Design review of a minibinder against an anti-sigma factor antagonist

The starting design was a helical minibinder of 73 residues, modelled against an anti-sigma factor antagonist from a Pseudonocardiales bacterium.

Target sequence: MTPPSRRRQSAPGCGHEVPLRALPSIVAGVNSAYPDIVGVQVAEHGPDTRVVTVTGEVDALTAHQLSTVLTAQLDVARLVVVSLDGVQFLASAGLRVLFEVNELAARHDRHLWLVCNSPAATRTLETAGLWEHFTFADTVPDALNNSS

Starting binder: NNKERFRKLFIAFMKAAARSDTASDELFDRILEIMIEFIPAFEDFFDNDDDDAIEDALEEVYEALEDIKEQYF

Predicted structure:
Amino acid sequence: MTPPSRRRQSAPGCGHEVPLRALPSIVAGVNSAYPDIVGVQVAEHGPDTRVVTVTGEVDALTAHQLSTVLTAQLDVARLVVVSLDGVQFLASAGLRVLFEVNELAARHDRHLWLVCNSPAATRTLETAGLWEHFTFADTVPDALNNSS
Amino acid sequence: NNKERFRKLFIAFMKAAARSDTASDELFDRILEIMIEFIPAFEDFFDNDDDDAIEDALEEVYEALEDIKEQYF
């Protein structure tokens, strides 16, 4: 269950640049700070399927959060459906996470399906030449029906 | 065709970067930067079947990827 990964060797830092008391009490988890740059929400659809809904901006500052969530879901589910419909900006760090997680799924006989109707995210995937590398469904319900 | 060959070459380098313990983040970003620079040109060249332009662009991509291979692998 522990992948042999190396963390980047950036300068280690204590992460609290903004005191929690200065924020209006958003304490519901790792994805709930206001202002919220990225949102990553997980819903269960039976024992083997998870739907991960991503919103906002996925870039070098936020991509690790997405990576952590997707990797955890692939550890417990054979199908992970990732909705990018709410993504307003997808940078190269987000592409890297999606690519790496897709490769992880393939190596472990798991399935990653993308749902992407966001013009910004679609353009990024197509411009990078990666669109045909991923498996897409038109909507989350379509992904759930086709995979099972 | 040349578009599919290019995509497969790019994907192979990205898979290698994903497996690298020592350079995966920076290597992926470098490979992706090369692809983003050349994909729009390739789209035009493939649509117009301009074989000379495609060959020149592929040669530049191969040279850039060889530099990456020497630097990171």
């Amino acid at each position: 269950m522990t992948p042999p990964s190396r963390r980047r060797q950036s300068a280690p830092g204590c992460g609290h640049e903004v005191p929690l008391r200065a924020l209006p009490s958003i304490v519901a988890g790792v994805n709930s700070a206001y202002p919220d740059i990225v949102g990553v929400q997980v819903a269960e659809h039976g024992p083997d399927t998870r739907v991960v809904t991503v919103t906002g901006e996925v870039d070098a500052l936020t991509a690790h959060q997405l990576s952590t969530v997707l990797t955890a879901q692939l550890d417990v589910a054979r199908l992970v459906v990732v909705s990018l419909d709410g993504v307003q900006f997808l940078a190269s760090a987000g592409l890297r996470v999606l690519f790496e997680v897709n490769e992880l799924a393939a190596r472990h006989d798991r399935h990653l399906w993308l749902v992407c109707n966001s013009p910004a995210a679609t353009r990024t995937l197509e411009t990078a030449g990666l669109w045909e590398h991923f498996t897409f469904a038109d909507t989350v319900p379509d992904a759930l029906n086709n995979s099972s | 065709n040349n578009k599919e060959r290019f995509r497969k070459l790019f994907i192979a380098f990205m898979k290698a970067a994903a497996r690298s313990d020592t350079a995966s983040d920076e290597l992926f970003d470098r490979i992706l930067e090369i692809m983003i620079e050349f994909i729009p040109a390739f789209e035009d060249f493939f649509d117009n079947d301009d074989d000379d332009a495609i060959e020149d662009a592929l040669e530049e991509v191969y040279e850039a990827l060889e530099d990456i291979k020497e630097q990171y692998f």

The binder lay with its first two helices across the target. From helix 1, Ile11, Met14 and Lys15 gathered around target Phe99, while Arg7 formed a salt bridge with target Glu132. From helix 2, Asp25 paired with target Arg96, Phe28 rested on target Leu95, Arg96 and Phe99, and Leu32 and Ile36 reached target Ala128 and Thr127, respectively.

All structures and binding outcomes here were computed, and none was measured. Each step mutated the reference, meaning the best design up to that point, and was compared with it. Mutated residues always belong to the binder.

Step 1. Lysine went in place of Glu4, which sat near the like-charged target Glu132, and tryptophan in place of Ser24, which grazed target Arg96 and Glu100. The predicted verdict was detrimental. The variant could not be placed reliably on the target, so neither mutation could be singled out. Removing an apparent charge repulsion was not enough in this pairing.

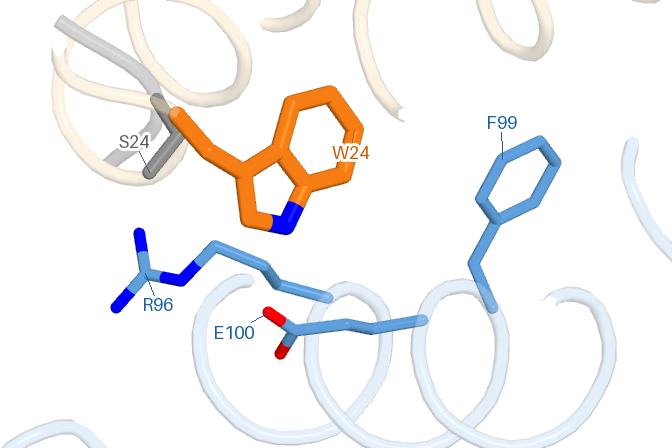
Tryptophan in place of Ser24 near target Arg96, Phe99 and Glu100, with the old side chain gray, the new one orange and target residues blue. Only one of the repeated predictions is pictured each time, with dashes for its possible hydrogen bonds; the discussion ignores those that don't recur across predictions.

Step 2. Phenylalanine in place of Arg7 was combined with leucine in place of Lys15. The arginine had paired with target Glu132, and the lysine had lain against target Phe99 and Glu103. This variant lost predicted affinity, and its pose was uncertain. Two positive charges near target glutamates had become hydrophobic groups, which may have mattered, though their effects were not separated.

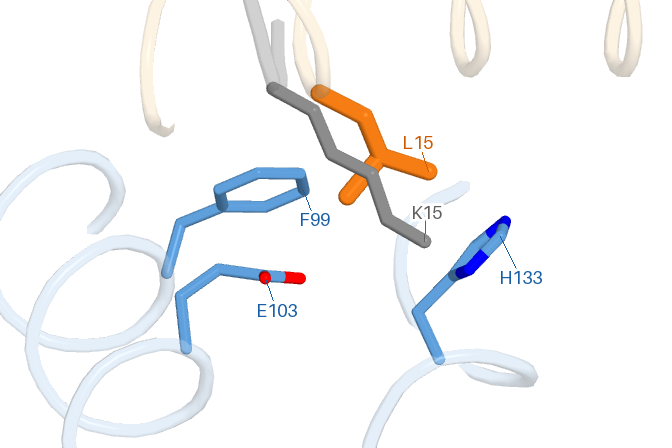
Leucine in place of Lys15, with target Phe99, Glu103 and His133.

Step 3. Phenylalanine went in place of Met14, a helix 1 residue nestled against target Phe99 and Leu130. The mutation was predicted to be unfavorable for binding, and no dependable pose emerged. A rigid ring adapts to its neighbors less readily than methionine, so the fit may have been poor in this particular background.

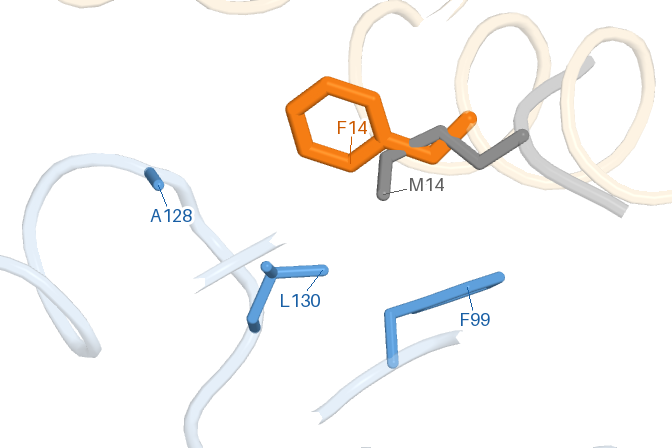
Phenylalanine in place of Met14, with target Phe99, Ala128 and Leu130.

Step 4. Phenylalanine in place of Met14, beside target Phe99 and Leu130, was now joined by glutamine in place of Arg7, the partner of target Glu132. The computed verdict on the pair was detrimental. Again the binder's position was unresolved. The ring alone had already given such a result, so little could be learned about the glutamine.

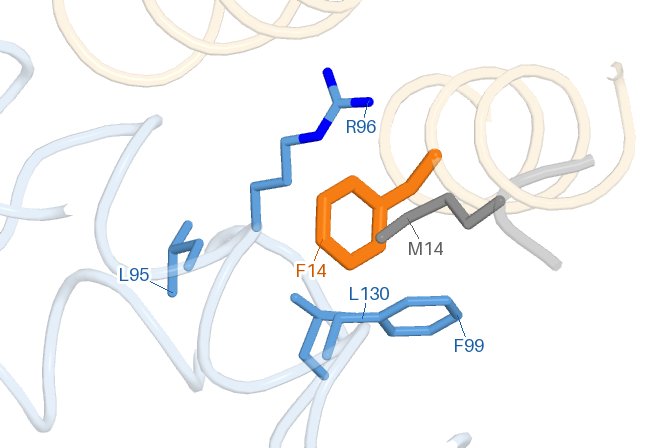
Phenylalanine in place of Met14, with target Leu95, Arg96, Phe99 and Leu130.

Step 5. Tyrosine went in place of Phe10, which only brushed target Ala128 and Leu130, and threonine in place of Ile11, which leaned on target Phe99 and His133. The variant lost affinity in the prediction and had no trustworthy pose. Both mutations brought hydroxyl groups toward a largely nonpolar patch, where shedding water could have been costly.

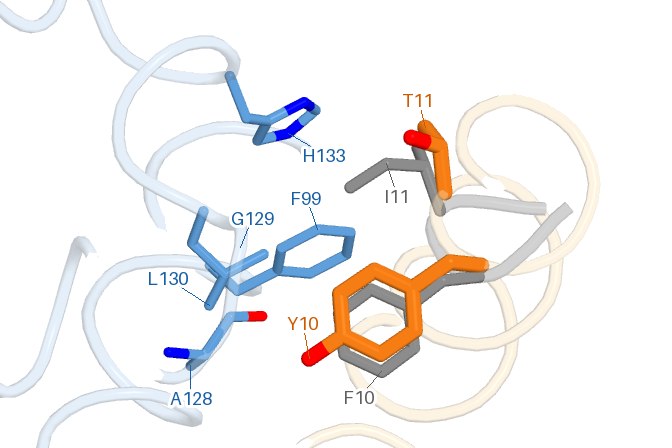
Tyrosine in place of Phe10 and threonine in place of Ile11, laid onto the earlier pose near target Phe99, Ala128, Leu130 and His133.

Step 6. Alanine went in place of Ser24, on helix 2 at the fringe of target Arg96 and Glu100. The change was computed to be unfavorable for binding, and the complex could not be modelled with confidence. Only a hydroxyl had been removed, suggesting that the serine mattered more than its light contact implied.

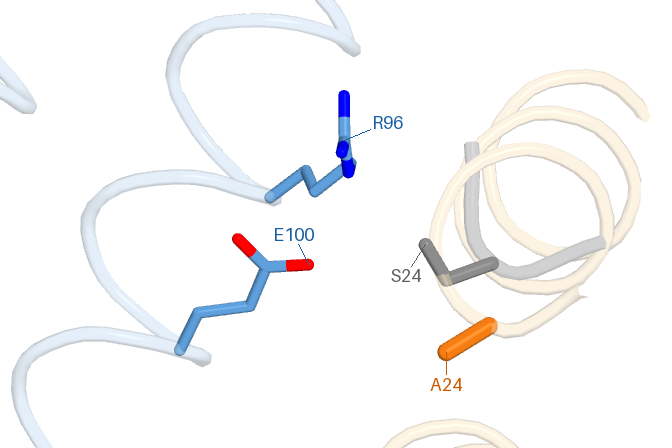
Alanine in place of Ser24, with target Arg96 and Glu100.

Step 7. Glutamine went in place of Phe73, the binder's last residue, which had no lasting contact with the target. The predicted verdict was beneficial, and the variant became the reference. Gln73 stayed clear of the target too. Elsewhere, binder Arg7 gained a hydrogen bond to the backbone of target Gly129, binder Ile36 moved from target Thr127 to Ala128, and binder Phe28 left target Leu95. These distant shifts did not clearly explain the gain.

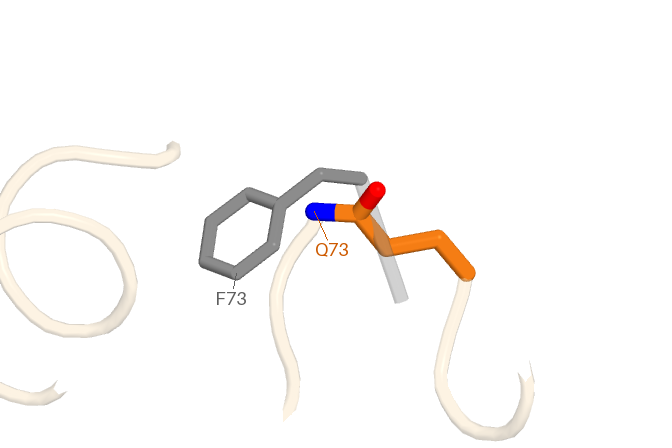
Glutamine in place of Phe73, with no target residue close enough to draw.

Step 8. Glutamine went in place of both Arg7 and Asp25. The arginine had bonded to target Glu132 and the Gly129 backbone, while the aspartate had paired with target Arg96 but sat near the like-charged target Glu100. The variant gained predicted affinity, and both mutations were carried forward. In a shifted pose, Gln7 hydrogen-bonded to the backbone of target Thr127 and lay against Ala128, and Gln25 remained on target Arg96. Binder Phe10 settled onto target Ser92, Leu95 and Ala128. Neither salt bridge had been essential. Neutral amides may have preserved polar contact while easing the repulsion from Glu100, but the credit belonged to the pair.

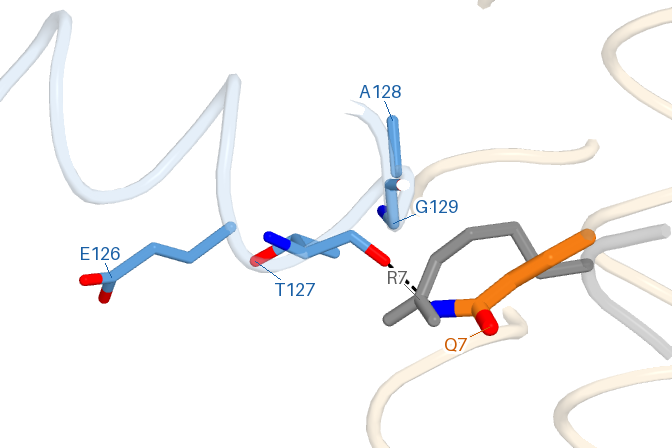
Glutamine in place of Arg7, with target Glu126, Thr127, Ala128 and Gly129.

Step 9. Arginine went in place of Lys15, then resting on target Phe99, and aspartate in place of Glu33, which hydrogen-bonded to target Ser92. The pair was predicted to be about neutral for binding, and the reference stood. Arg15 stayed on Phe99 and added a salt bridge to target Glu103, while Asp33 kept the bonds to Ser92. Both mutations conserved charge, and the added bridge brought no evident net benefit.

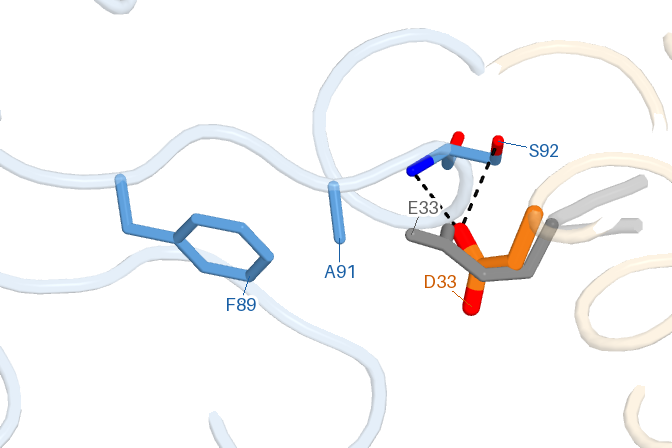
Aspartate in place of Glu33, with target Phe89, Ala91 and Ser92.

Step 10. Glutamate went in place of Ala18, which faced target Glu100, and valine in place of Ile39, which touched target Thr127. The computed verdict was strongly detrimental, with no credible pose. An acid beside target Glu100 and Glu103 would probably have been repelled, although the shorter side chain at position 39 could also have contributed.

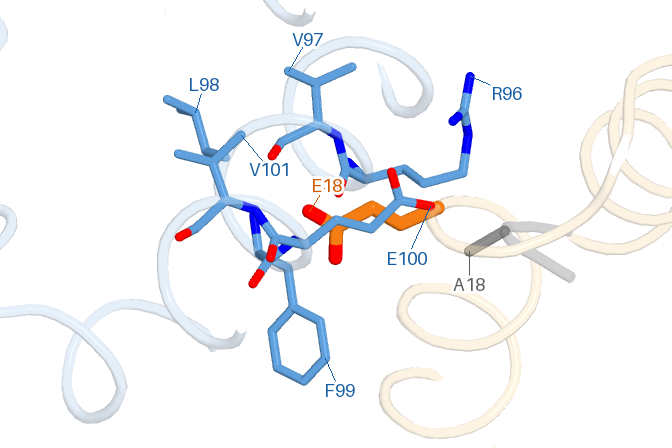
Glutamate in place of Ala18, laid onto the earlier pose near target Arg96, Phe99 and Glu100.

Step 11. Leucine went in place of Ala18, again opposite target Glu100, and alanine in place of Ser20, a loop residue with no regular target contact. The variant gained affinity in the model and became the reference. Leu18 spread across target Phe99, Glu100 and Glu103, while Ala20 remained off the interface. As the pose shifted, binder Lys15 reached target Glu103 and binder Phe28 reached target Arg96, though binder Gln7 left target Thr127 and Ala128. Leucine plausibly covered the ring and the glutamates' carbon stems without adding charge, but it was not tested alone.

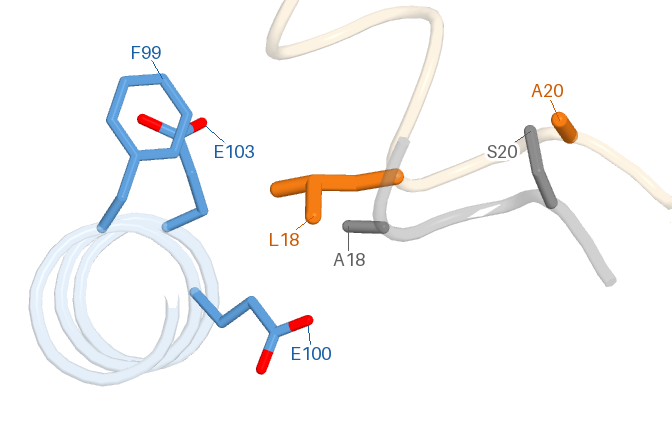
Leucine in place of Ala18 and alanine in place of Ser20, with target Phe99, Glu100 and Glu103.

Step 12. Methionine went in place of Leu18, which covered target Phe99, Glu100 and Glu103, and tyrosine in place of Phe28, which lay on target Arg96 and Phe99. The pair was predicted to be highly unfavorable for binding. Met18 kept the leucine's partners, but Tyr28 no longer held the target. The pose moved, separating binder Gln25 from target Arg96 and binder Lys15 from target Glu103. The tyrosine was the likelier cause, perhaps because its hydroxyl could not be accommodated, although no variant isolated it.

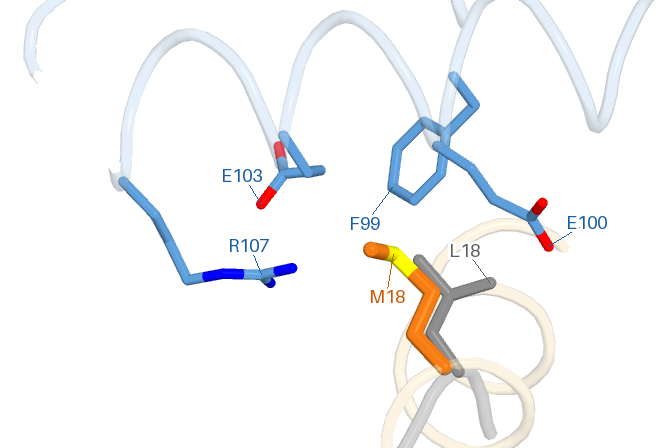
Methionine in place of Leu18, with target Phe99, Glu100, Glu103 and Arg107.

Step 13. Phenylalanine went in place of Met14, still against target Phe99 and Leu130, and arginine in place of Met35, which touched target Gly129. The predicted verdict was beneficial, and both mutations entered the reference. Phe14 kept the methionine's partners, and Arg35 lay against target Ala128. With another shift in pose, binder Ser24 hydrogen-bonded to target Arg96, binder Gln25 reached target Ala93, and binder Phe28 regained target Leu95. Binder Asp29 gave up a salt bridge with Arg96. The same ring had fared poorly in steps 3 and 4, so its effect apparently depended on Arg35 or on the mutations accumulated since.

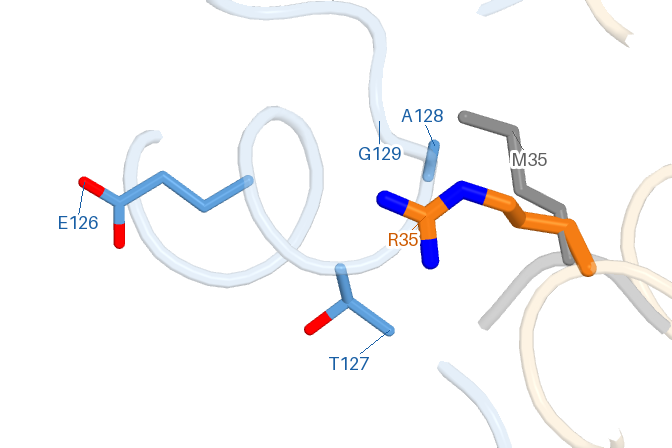
Arginine in place of Met35, with target Glu126, Thr127, Ala128 and Gly129.

Step 14. Valine went in place of Ala64, on helix 3 and away from the interface. The variant roughly kept its predicted affinity and was not adopted. Val64 did not engage the target either, which probably explained why the extra bulk mattered little.

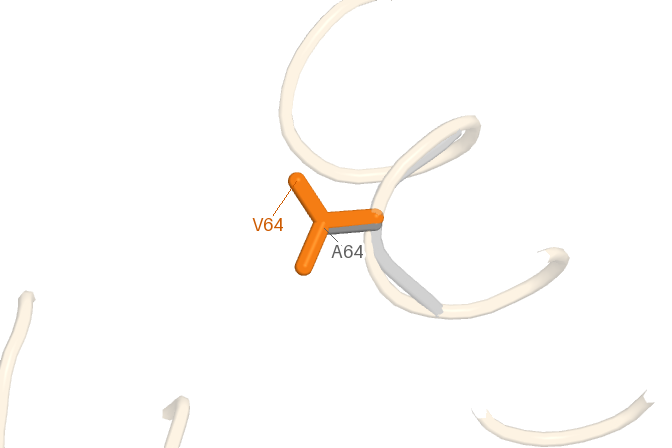
Valine in place of Ala64, with no target residue within drawing range.

Step 15. Threonine went in place of the same Ala64, which lay out of the target's reach. This was computed to be essentially neutral for binding, leaving the reference unchanged. Thr64 found no target partner, and the position appeared to tolerate a small branched side chain whether polar or nonpolar.

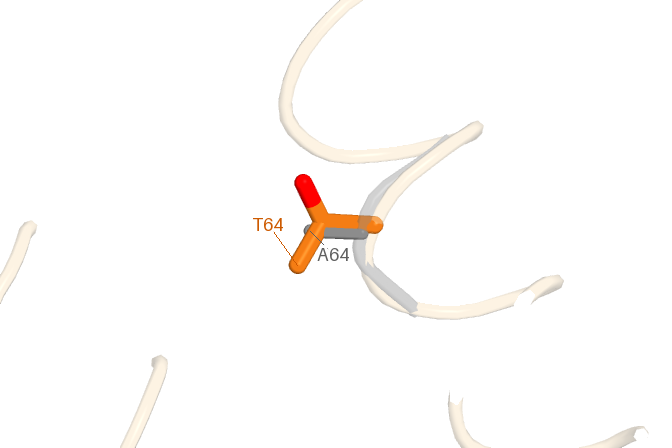
Threonine in place of Ala64, with no target residue nearby to show.

Step 16. Lysine went in place of Phe45, a helix 2 residue with no persistent target contact. By prediction the change was inconsequential, and it was not kept. Lys45 also stayed off the target, so even trading a ring for a charge seemed to matter little there.

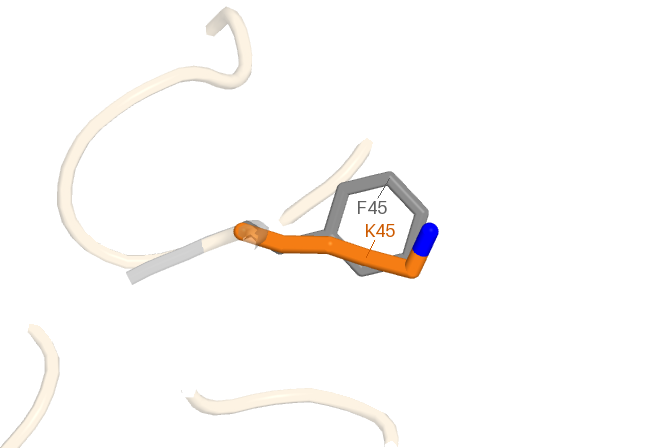
Lysine in place of Phe45, too far from the target for any of its residues to appear.

Step 17. Valine went in place of Ser24, now hydrogen-bonded to target Arg96, and alanine in place of Glu33, which by then had no stable target contact. The variant lost a great deal of predicted affinity and could not be placed with confidence. Valine's side chain could not have made the serine's hydrogen bond. That explanation agreed with the losses in steps 1 and 6, though a contribution from Ala33 could not be excluded.

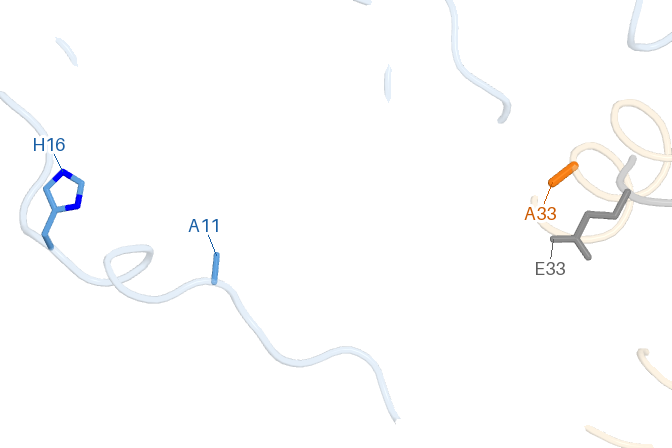
Alanine in place of Glu33, with target Ala11 and His16.

Step 18. Tyrosine went in place of Gln25, which lay on target Ala93 and Arg96, and isoleucine in place of Phe38, which had no consistent target contact. The pair was modelled as unfavorable for binding and was set aside. Tyr25 kept Arg96 but lost Ala93, and Ile38 stayed off the target. In the altered pose, binder Leu32 gained target Ser92 and Leu95, but binder Ser24 lost its bond to Arg96, Phe28 left target Leu95, and Leu18 left target Glu103. The larger ring may have displaced helix 2, or Ile38 may have changed the binder's internal packing.

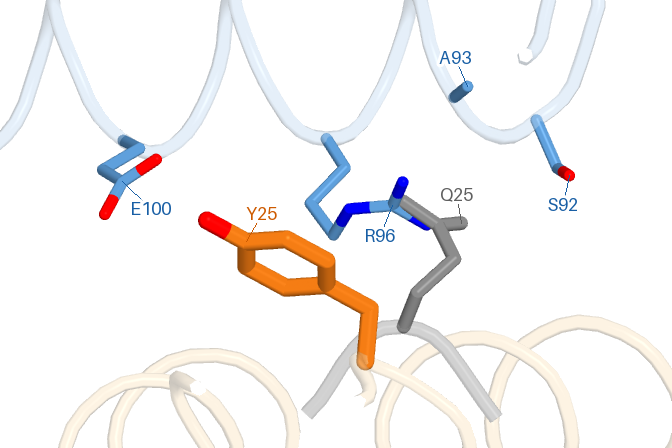
Tyrosine in place of Gln25, with target Ser92, Ala93, Arg96 and Glu100.

The best design overall was the one from step 13. It carried Gln7, Phe14, Leu18, Ala20, Gln25, Arg35 and Gln73, had a confidently modelled interface, and was predicted to bind far better than the start.

Final binder: NNKERFQKLFIAFFKAALRADTASQELFDRILEIRIEFIPAFEDFFDNDDDDAIEDALEEVYEALEDIKEQYQ

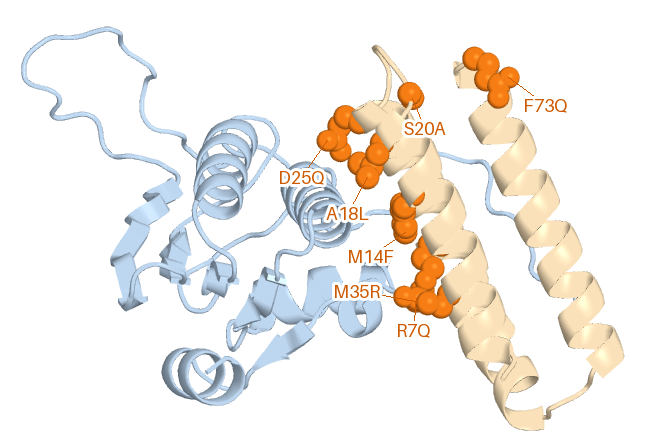
The whole final complex, with the target pale blue, the binder pale orange and side chains that differ from the start as orange spheres.

The predictions favored a mostly hydrophobic cluster around target Phe99, built from binder Ile11, Phe14, Leu18 and Phe28. Binder Lys15 lay along the same ring and formed a salt bridge with target Glu103. Phenylalanine at position 14 was accepted only in the later background, so it should be judged together with its neighbors.

Around target Arg96, the predictions favored neutral polar side chains, with binder Ser24 supplying a hydrogen bond and Gln25 lying alongside. Binder Asp29 hydrogen-bonded to target Ser92. At the other end of the site, binder Leu32, Arg35 and Ile36 covered target Ala128 and Thr127 with aliphatic surface, while Gln7 bonded to the backbone of target Gly129.

The predictions argued most consistently against replacing binder Ser24. On the evidence of paired mutations, they also disfavored an acid at position 18, tyrosine at 25 or 28, hydroxyls at 10 and 11, and hydrophobic residues at 7 and 15 together. Mutations at positions 45 and 64 made little difference, and extra salt bridges were a poor guide to predicted binding.